# Editing a nanobody against HycH

The target was the formate hydrogenlyase maturation protein HycH from Eggerthellaceae.

Target sequence: MGKKVVFYRLTAKFVDSAVDIPEEVSNIMYYTLSVGHHTGVADCLSPCLSCSMDTYCSIVSHIDSQEARYKLEGIMRFGEIQIDKVHVPALAKALKKELQSLYLRKTSKLYAAEITWLTQFLDLLEEVRTQTAMYMMGRLTDEQ

Starting nanobody, numbered sequentially rather than by an antibody scheme: EVQLVESGGGLVQAGGSLRLSCVASGIILSLHGMAWYRQPPGNERDWVATIVHDLIIIADSVKGRFTVSRDNAKNTLYLQMNSLEPEDTATYYCWDITTKIWGQGTLVTVSS

Every structure and outcome here was computed, and none has been tested experimentally.

## CDR2 and its neighbours

The first mutant changed valine 52 to arginine and leucine 55 to proline in the binder's CDR2, and lysine 100 to glutamine in CDR3. Val52 had packed against target Leu122 and Leu55 against target Lys96, while Lys100 grazed target Thr116. Judged against the parent (the best design so far), the edits greatly diminished predicted binding. No reliable pose emerged. A charge beside a leucine or a proline in the loop could be costly, but neither was isolated.

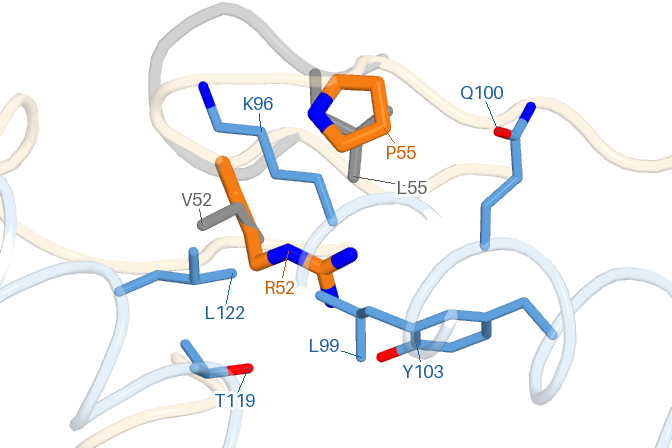
Valine 52 to arginine and leucine 55 to proline, overlaid on the parent's pose near target Lys96 and Leu122, with old side chains gray, new ones orange and target residues blue. These views use one predicted model apiece and draw its polar contacts as dashes; only those that persist from model to model count as bonds in the text.

Next came valine 52 to isoleucine alone, again at the contact with target Leu122. With this edit, predicted affinity fell. Ile52 touched target Leu99 and Thr119 as well as Leu122, so lost contacts did not explain the drop. The extra carbon may have crowded the site.

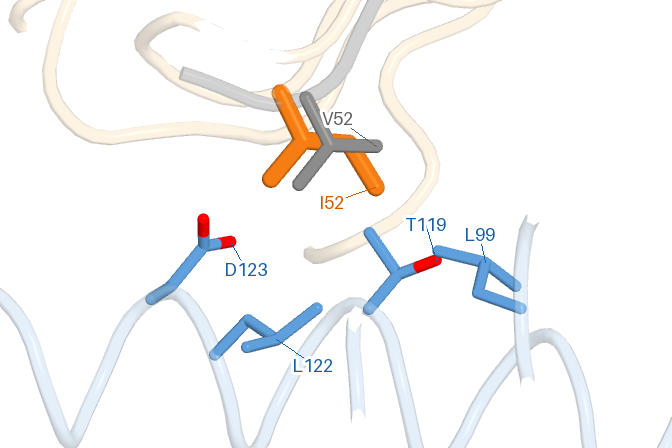
Valine 52 to isoleucine, with target Leu99, Thr119, Leu122 and Asp123.

The next mutant changed threonine 50 to isoleucine, aspartate 54 to arginine and isoleucine 58 to arginine, all in CDR2. Thr50 had packed against and hydrogen-bonded to target Tyr103, Asp54 formed a salt bridge with target Lys96, and Ile58 brushed target Leu104. Relative to the parent, this mutant was predicted to bind far worse. It had no dependable pose. Removing a hydroxyl and reversing a charge beside a lysine were both plausible, inseparable causes.

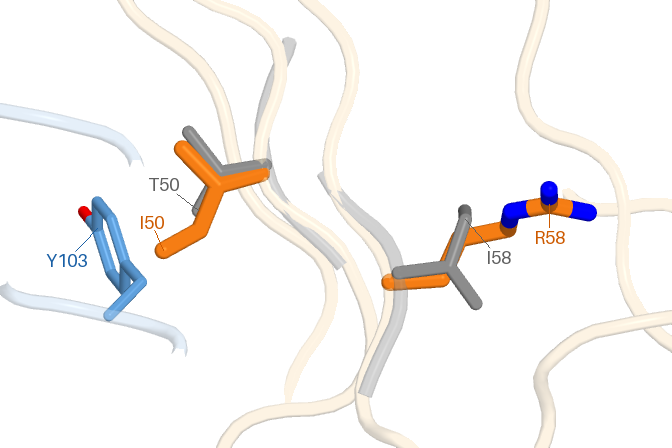
Threonine 50 to isoleucine and isoleucine 58 to arginine, overlaid on the parent's pose with target Tyr103.

Leucine 55 to arginine replaced the side chain resting on target Lys96. Predicted binding moved sharply downward. The complex could not be modelled with confidence, perhaps because arginine brought positive charge to a helix already bearing lysines.

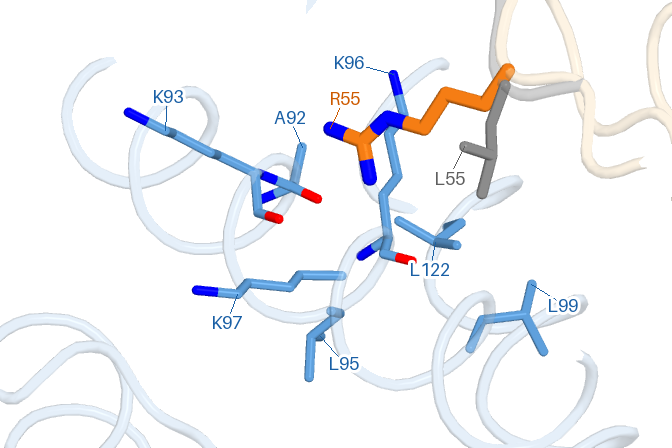
Leucine 55 to arginine, overlaid on the parent's pose near target Lys93, Lys96, Lys97 and Leu99.

Leucine 55 to phenylalanine altered the same contact with target Lys96. The prediction for this edit was a gain in binding, and the mutant became the parent. Phe55 still packed on Lys96, and binder framework residue Trp47 now reached target Leu104, although the Val52 contact with target Leu122 and the Asp54 salt bridge disappeared. Lysine's long hydrocarbon stem probably suited a nonpolar partner.

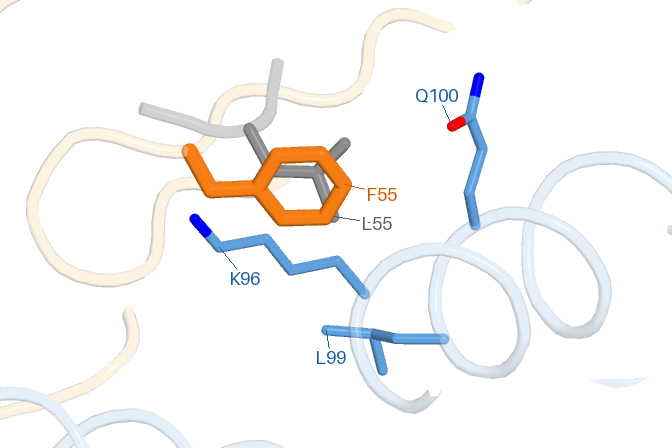
Leucine 55 to phenylalanine, with target Lys96, Leu99 and Gln100.

Isoleucine 57 to asparagine changed a CDR2 residue that lay against target Leu99, Gln100, Tyr103 and Leu104. Computationally, the mutant bound much less favorably than the parent. No trustworthy pose was found. A polar amide was probably a poor match for this largely hydrophobic patch.

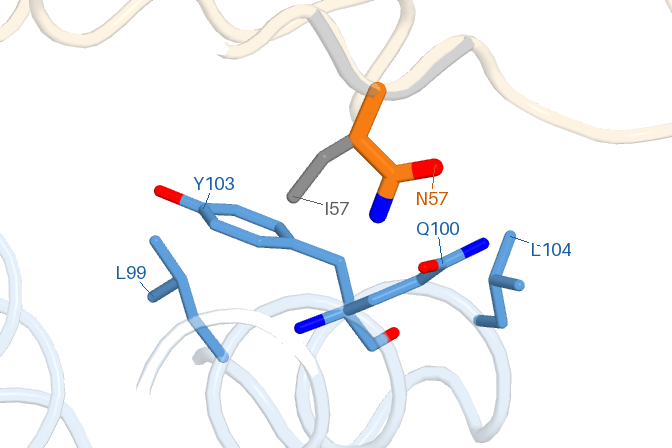
Isoleucine 57 to asparagine, overlaid on the parent's pose with target Leu99, Gln100, Tyr103 and Leu104.

## Contacts across the CDR loops

One mutant combined leucine 31 to histidine in CDR1, valine 52 to asparagine in CDR2 and threonine 98 to glutamine in CDR3. In this parent, Leu31 skimmed target Asp123, Val52 packed on target Thr119, and Thr98 lightly touched target Gln120. Judged against the parent, the edits severely weakened predicted binding. The pose was unresolved. Losing nonpolar packing at 52 or adding length at 98 might have contributed.

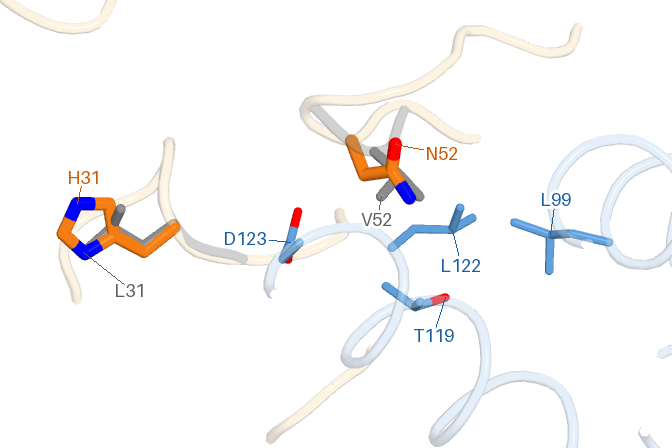
Valine 52 to asparagine and leucine 31 to histidine, overlaid on the parent's pose with target Leu99, Thr119, Leu122 and Asp123.

Isoleucine 57 to methionine revisited the contact with target Leu99, Gln100, Tyr103 and Leu104. With this edit, predicted affinity fell steeply. The binder's placement was uncertain. Methionine is nonpolar but flexible and unbranched, which suggested that this patch needed isoleucine's shape as well as its hydrophobicity.

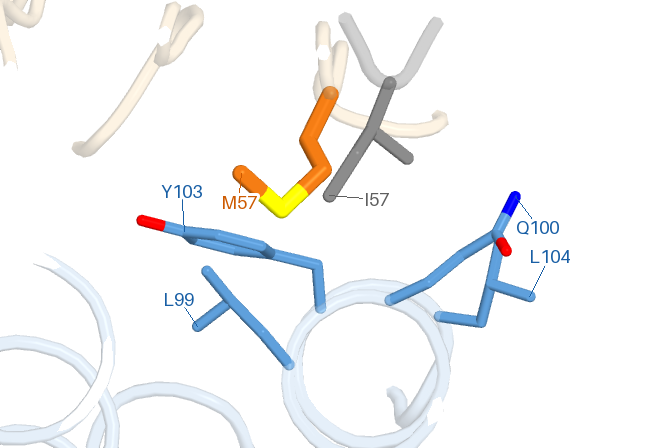
Isoleucine 57 to methionine, with target Leu99, Gln100, Tyr103 and Leu104.

Phenylalanine 55 to glutamine replaced the ring lying on target Lys96. Relative to the parent, the mutant was expected to bind worse, and it was set aside. The binder adopted a different pose, with Gln55 against target Met76 and Arg77. A nonpolar residue at 55 may have helped hold the original arrangement.

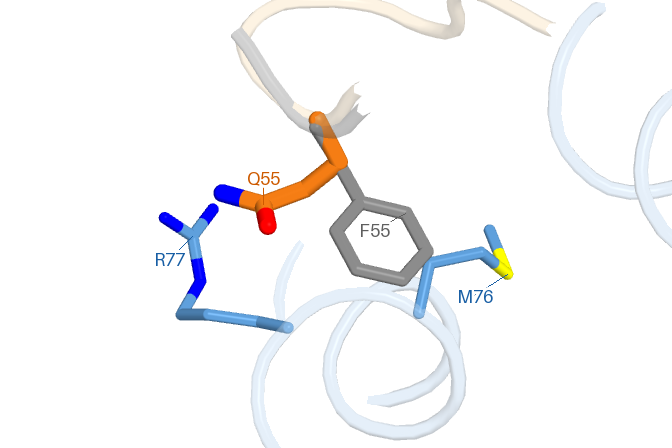
Phenylalanine 55 to glutamine, with the parent overlaid on the new pose at target Met76 and Arg77.

Threonine 98 to asparagine changed the CDR3 residue that just reached target Gln120. Predicted binding went steeply downward. No convincing pose remained. The light original contact did not explain so large an effect, though the amide may have fitted poorly where a hydroxyl had sat.

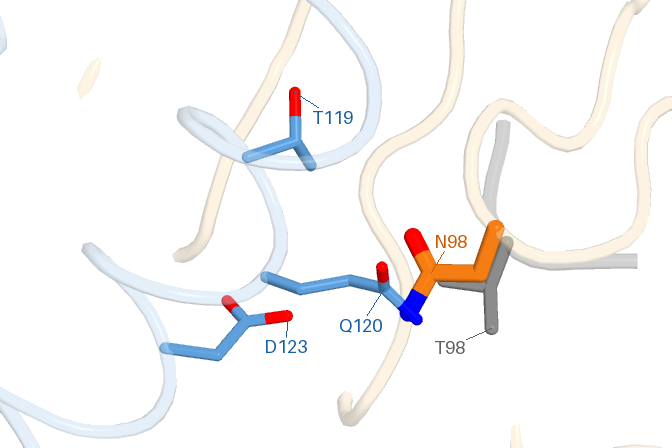
Threonine 98 to asparagine, with target Thr119, Gln120 and Asp123.

Another mutant combined leucine 31 to lysine, phenylalanine 55 to threonine and isoleucine 57 to asparagine. The old residues had respectively grazed target Asp123, packed on Lys96, and covered the patch around Tyr103. The prediction was essentially no change in binding, and the parent was kept. The pose, however, was different: Thr55 met target Met76 and Arg77, Asn57 met target Met53, and Lys31 had no consistent partner. Asn57 was probably tolerated because it faced another surface, so this result did not show that the original patch accepted it.

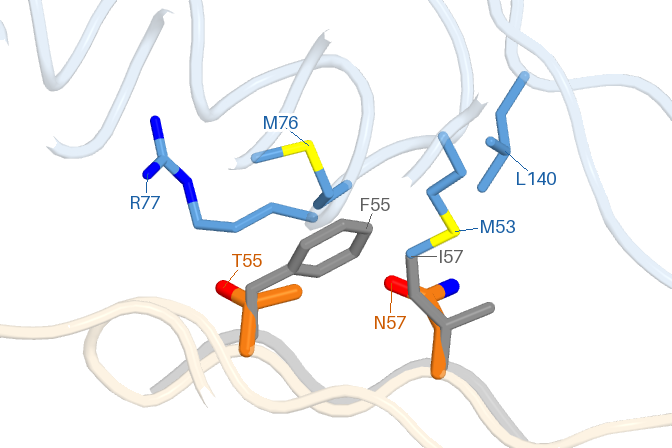
Isoleucine 57 to asparagine and phenylalanine 55 to threonine, with the parent overlaid on the new pose at target Met53, Met76, Arg77 and Leu140.

## CDR3 and the target helix from Thr116 to Asp123

Threonine 98 to serine removed a methyl group from the residue brushing target Gln120. Computationally, this mutant bound more favorably than the parent and replaced it. Ser98 packed against Gln120, and binder Ile97 gained contact with target Thr116. The smaller side chain may have let CDR3 settle closer while keeping its hydroxyl.

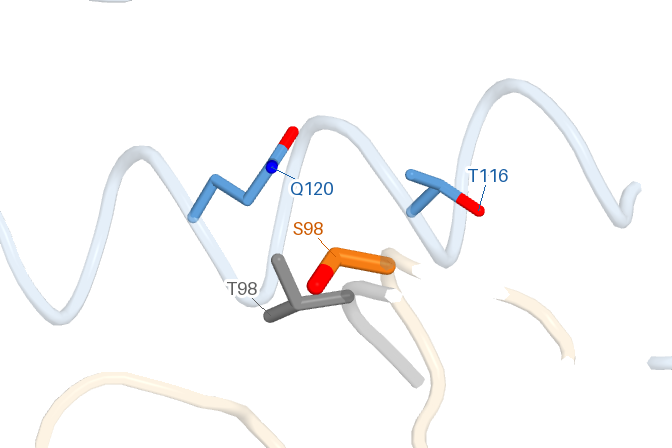
Threonine 98 to serine, with target Thr116 and Gln120.

The next mutant changed phenylalanine 55 to leucine, threonine 99 to glycine and lysine 100 to glutamine. In this parent, Phe55 packed on target Lys96 and Leu99, Thr99 had no steady partner, and Lys100 grazed target Thr116. Judged against the parent, the edits improved predicted binding, and all were carried forward.

Binder Gln100 packed against and hydrogen-bonded to target Thr116, Leu55 lay on target Lys96, and Gly99 made no lasting contact. Binder His53 gained packing on target Leu122 and traded a hydrogen bond with Glu126 for one with Asp123. Val52 reached target Leu99 as Ile57 left it, and Trp47 lost target Leu104. The new bond to Thr116 plausibly helped, but no edit could be credited alone, nor was leucine shown to beat phenylalanine.

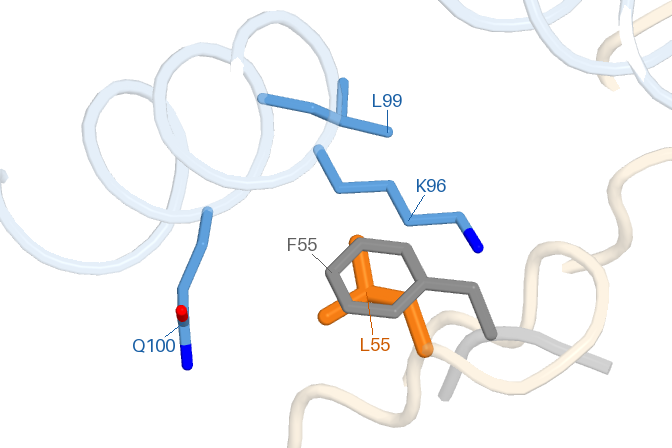
Phenylalanine 55 to leucine, with target Lys96, Leu99 and Gln100.

Glutamine 100 to asparagine shortened the binder side chain that packed against and hydrogen-bonded to target Thr116. With this edit, predicted affinity fell. Asn100 had no stable contact, and Val52 lost target Leu99 and Thr119. The same amide on a shorter stem probably could not reach Thr116.

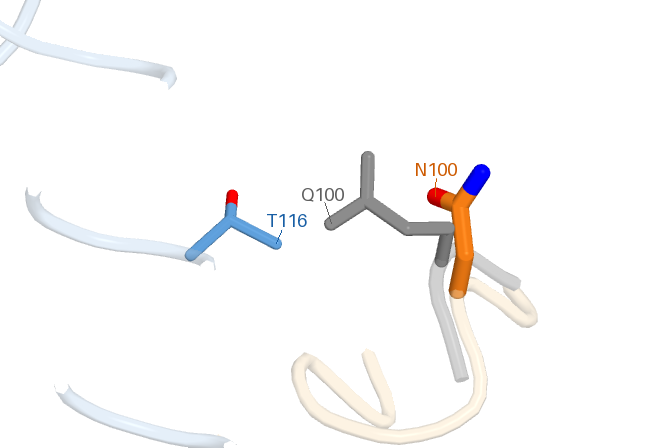
Binder glutamine 100 to asparagine, with target Thr116.

Serine 98 to lysine replaced a residue that, in this parent, hydrogen-bonded to target Asp123 and, through its backbone, to target Gln120. Relative to the parent, the mutant was predicted to bind far worse. Lys98 packed on Gln120 but made neither bond, and no salt bridge to Asp123 appeared. Binder Gln100 lost its packing on target Thr116, although Ile57 regained target Leu99. The long side chain probably disturbed CDR3's close fit.

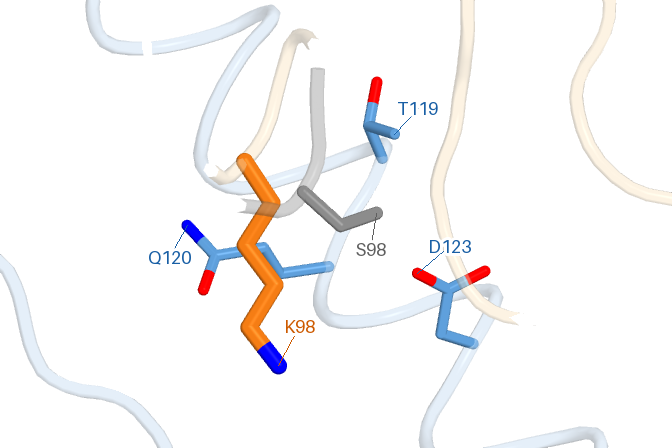
Serine 98 to lysine, with target Thr119, Gln120 and Asp123.

## What this target wants from a binder

The best design carried threonine 98 to serine, threonine 99 to glycine and lysine 100 to glutamine, with position 55 back at leucine. It had a confidently modelled interface and was predicted to bind far better than the starting nanobody.

Final sequence: EVQLVESGGGLVQAGGSLRLSCVASGIILSLHGMAWYRQPPGNERDWVATIVHDLIIIADSVKGRFTVSRDNAKNTLYLQMNSLEPEDTATYYCWDISGQIWGQGTLVTVSS

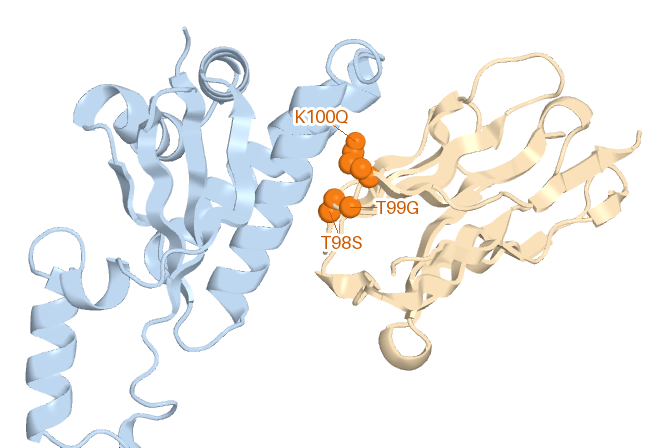
The final complex, with the target pale blue, the binder pale orange and side chains that differ from the start as orange spheres.

In CDR2, the predictions favored nonpolar side chains of the right shape: isoleucine at 57 against target Tyr103 and Leu104, valine at 52 against target Leu99, Thr119 and Leu122, and leucine or phenylalanine at 55 against target Lys96. In CDR3, they favored a small hydroxyl residue at 98 beside target Gln120 and Asp123, and glutamine over asparagine at 100 to reach target Thr116.

Other binder residues supported the interface but were never tested singly. Trp47 and Thr50 met target Tyr103, His53 hydrogen-bonded to target Asp123 and the Leu122 backbone, and Ile97 packed on target Thr119. Glu44 and Asp54 formed salt bridges with target Lys109 and Lys96, respectively.

At this site, the predictions argued against charged or polar residues at 55, asparagine or methionine at 57, extra bulk at 52, and anything larger than threonine at 98.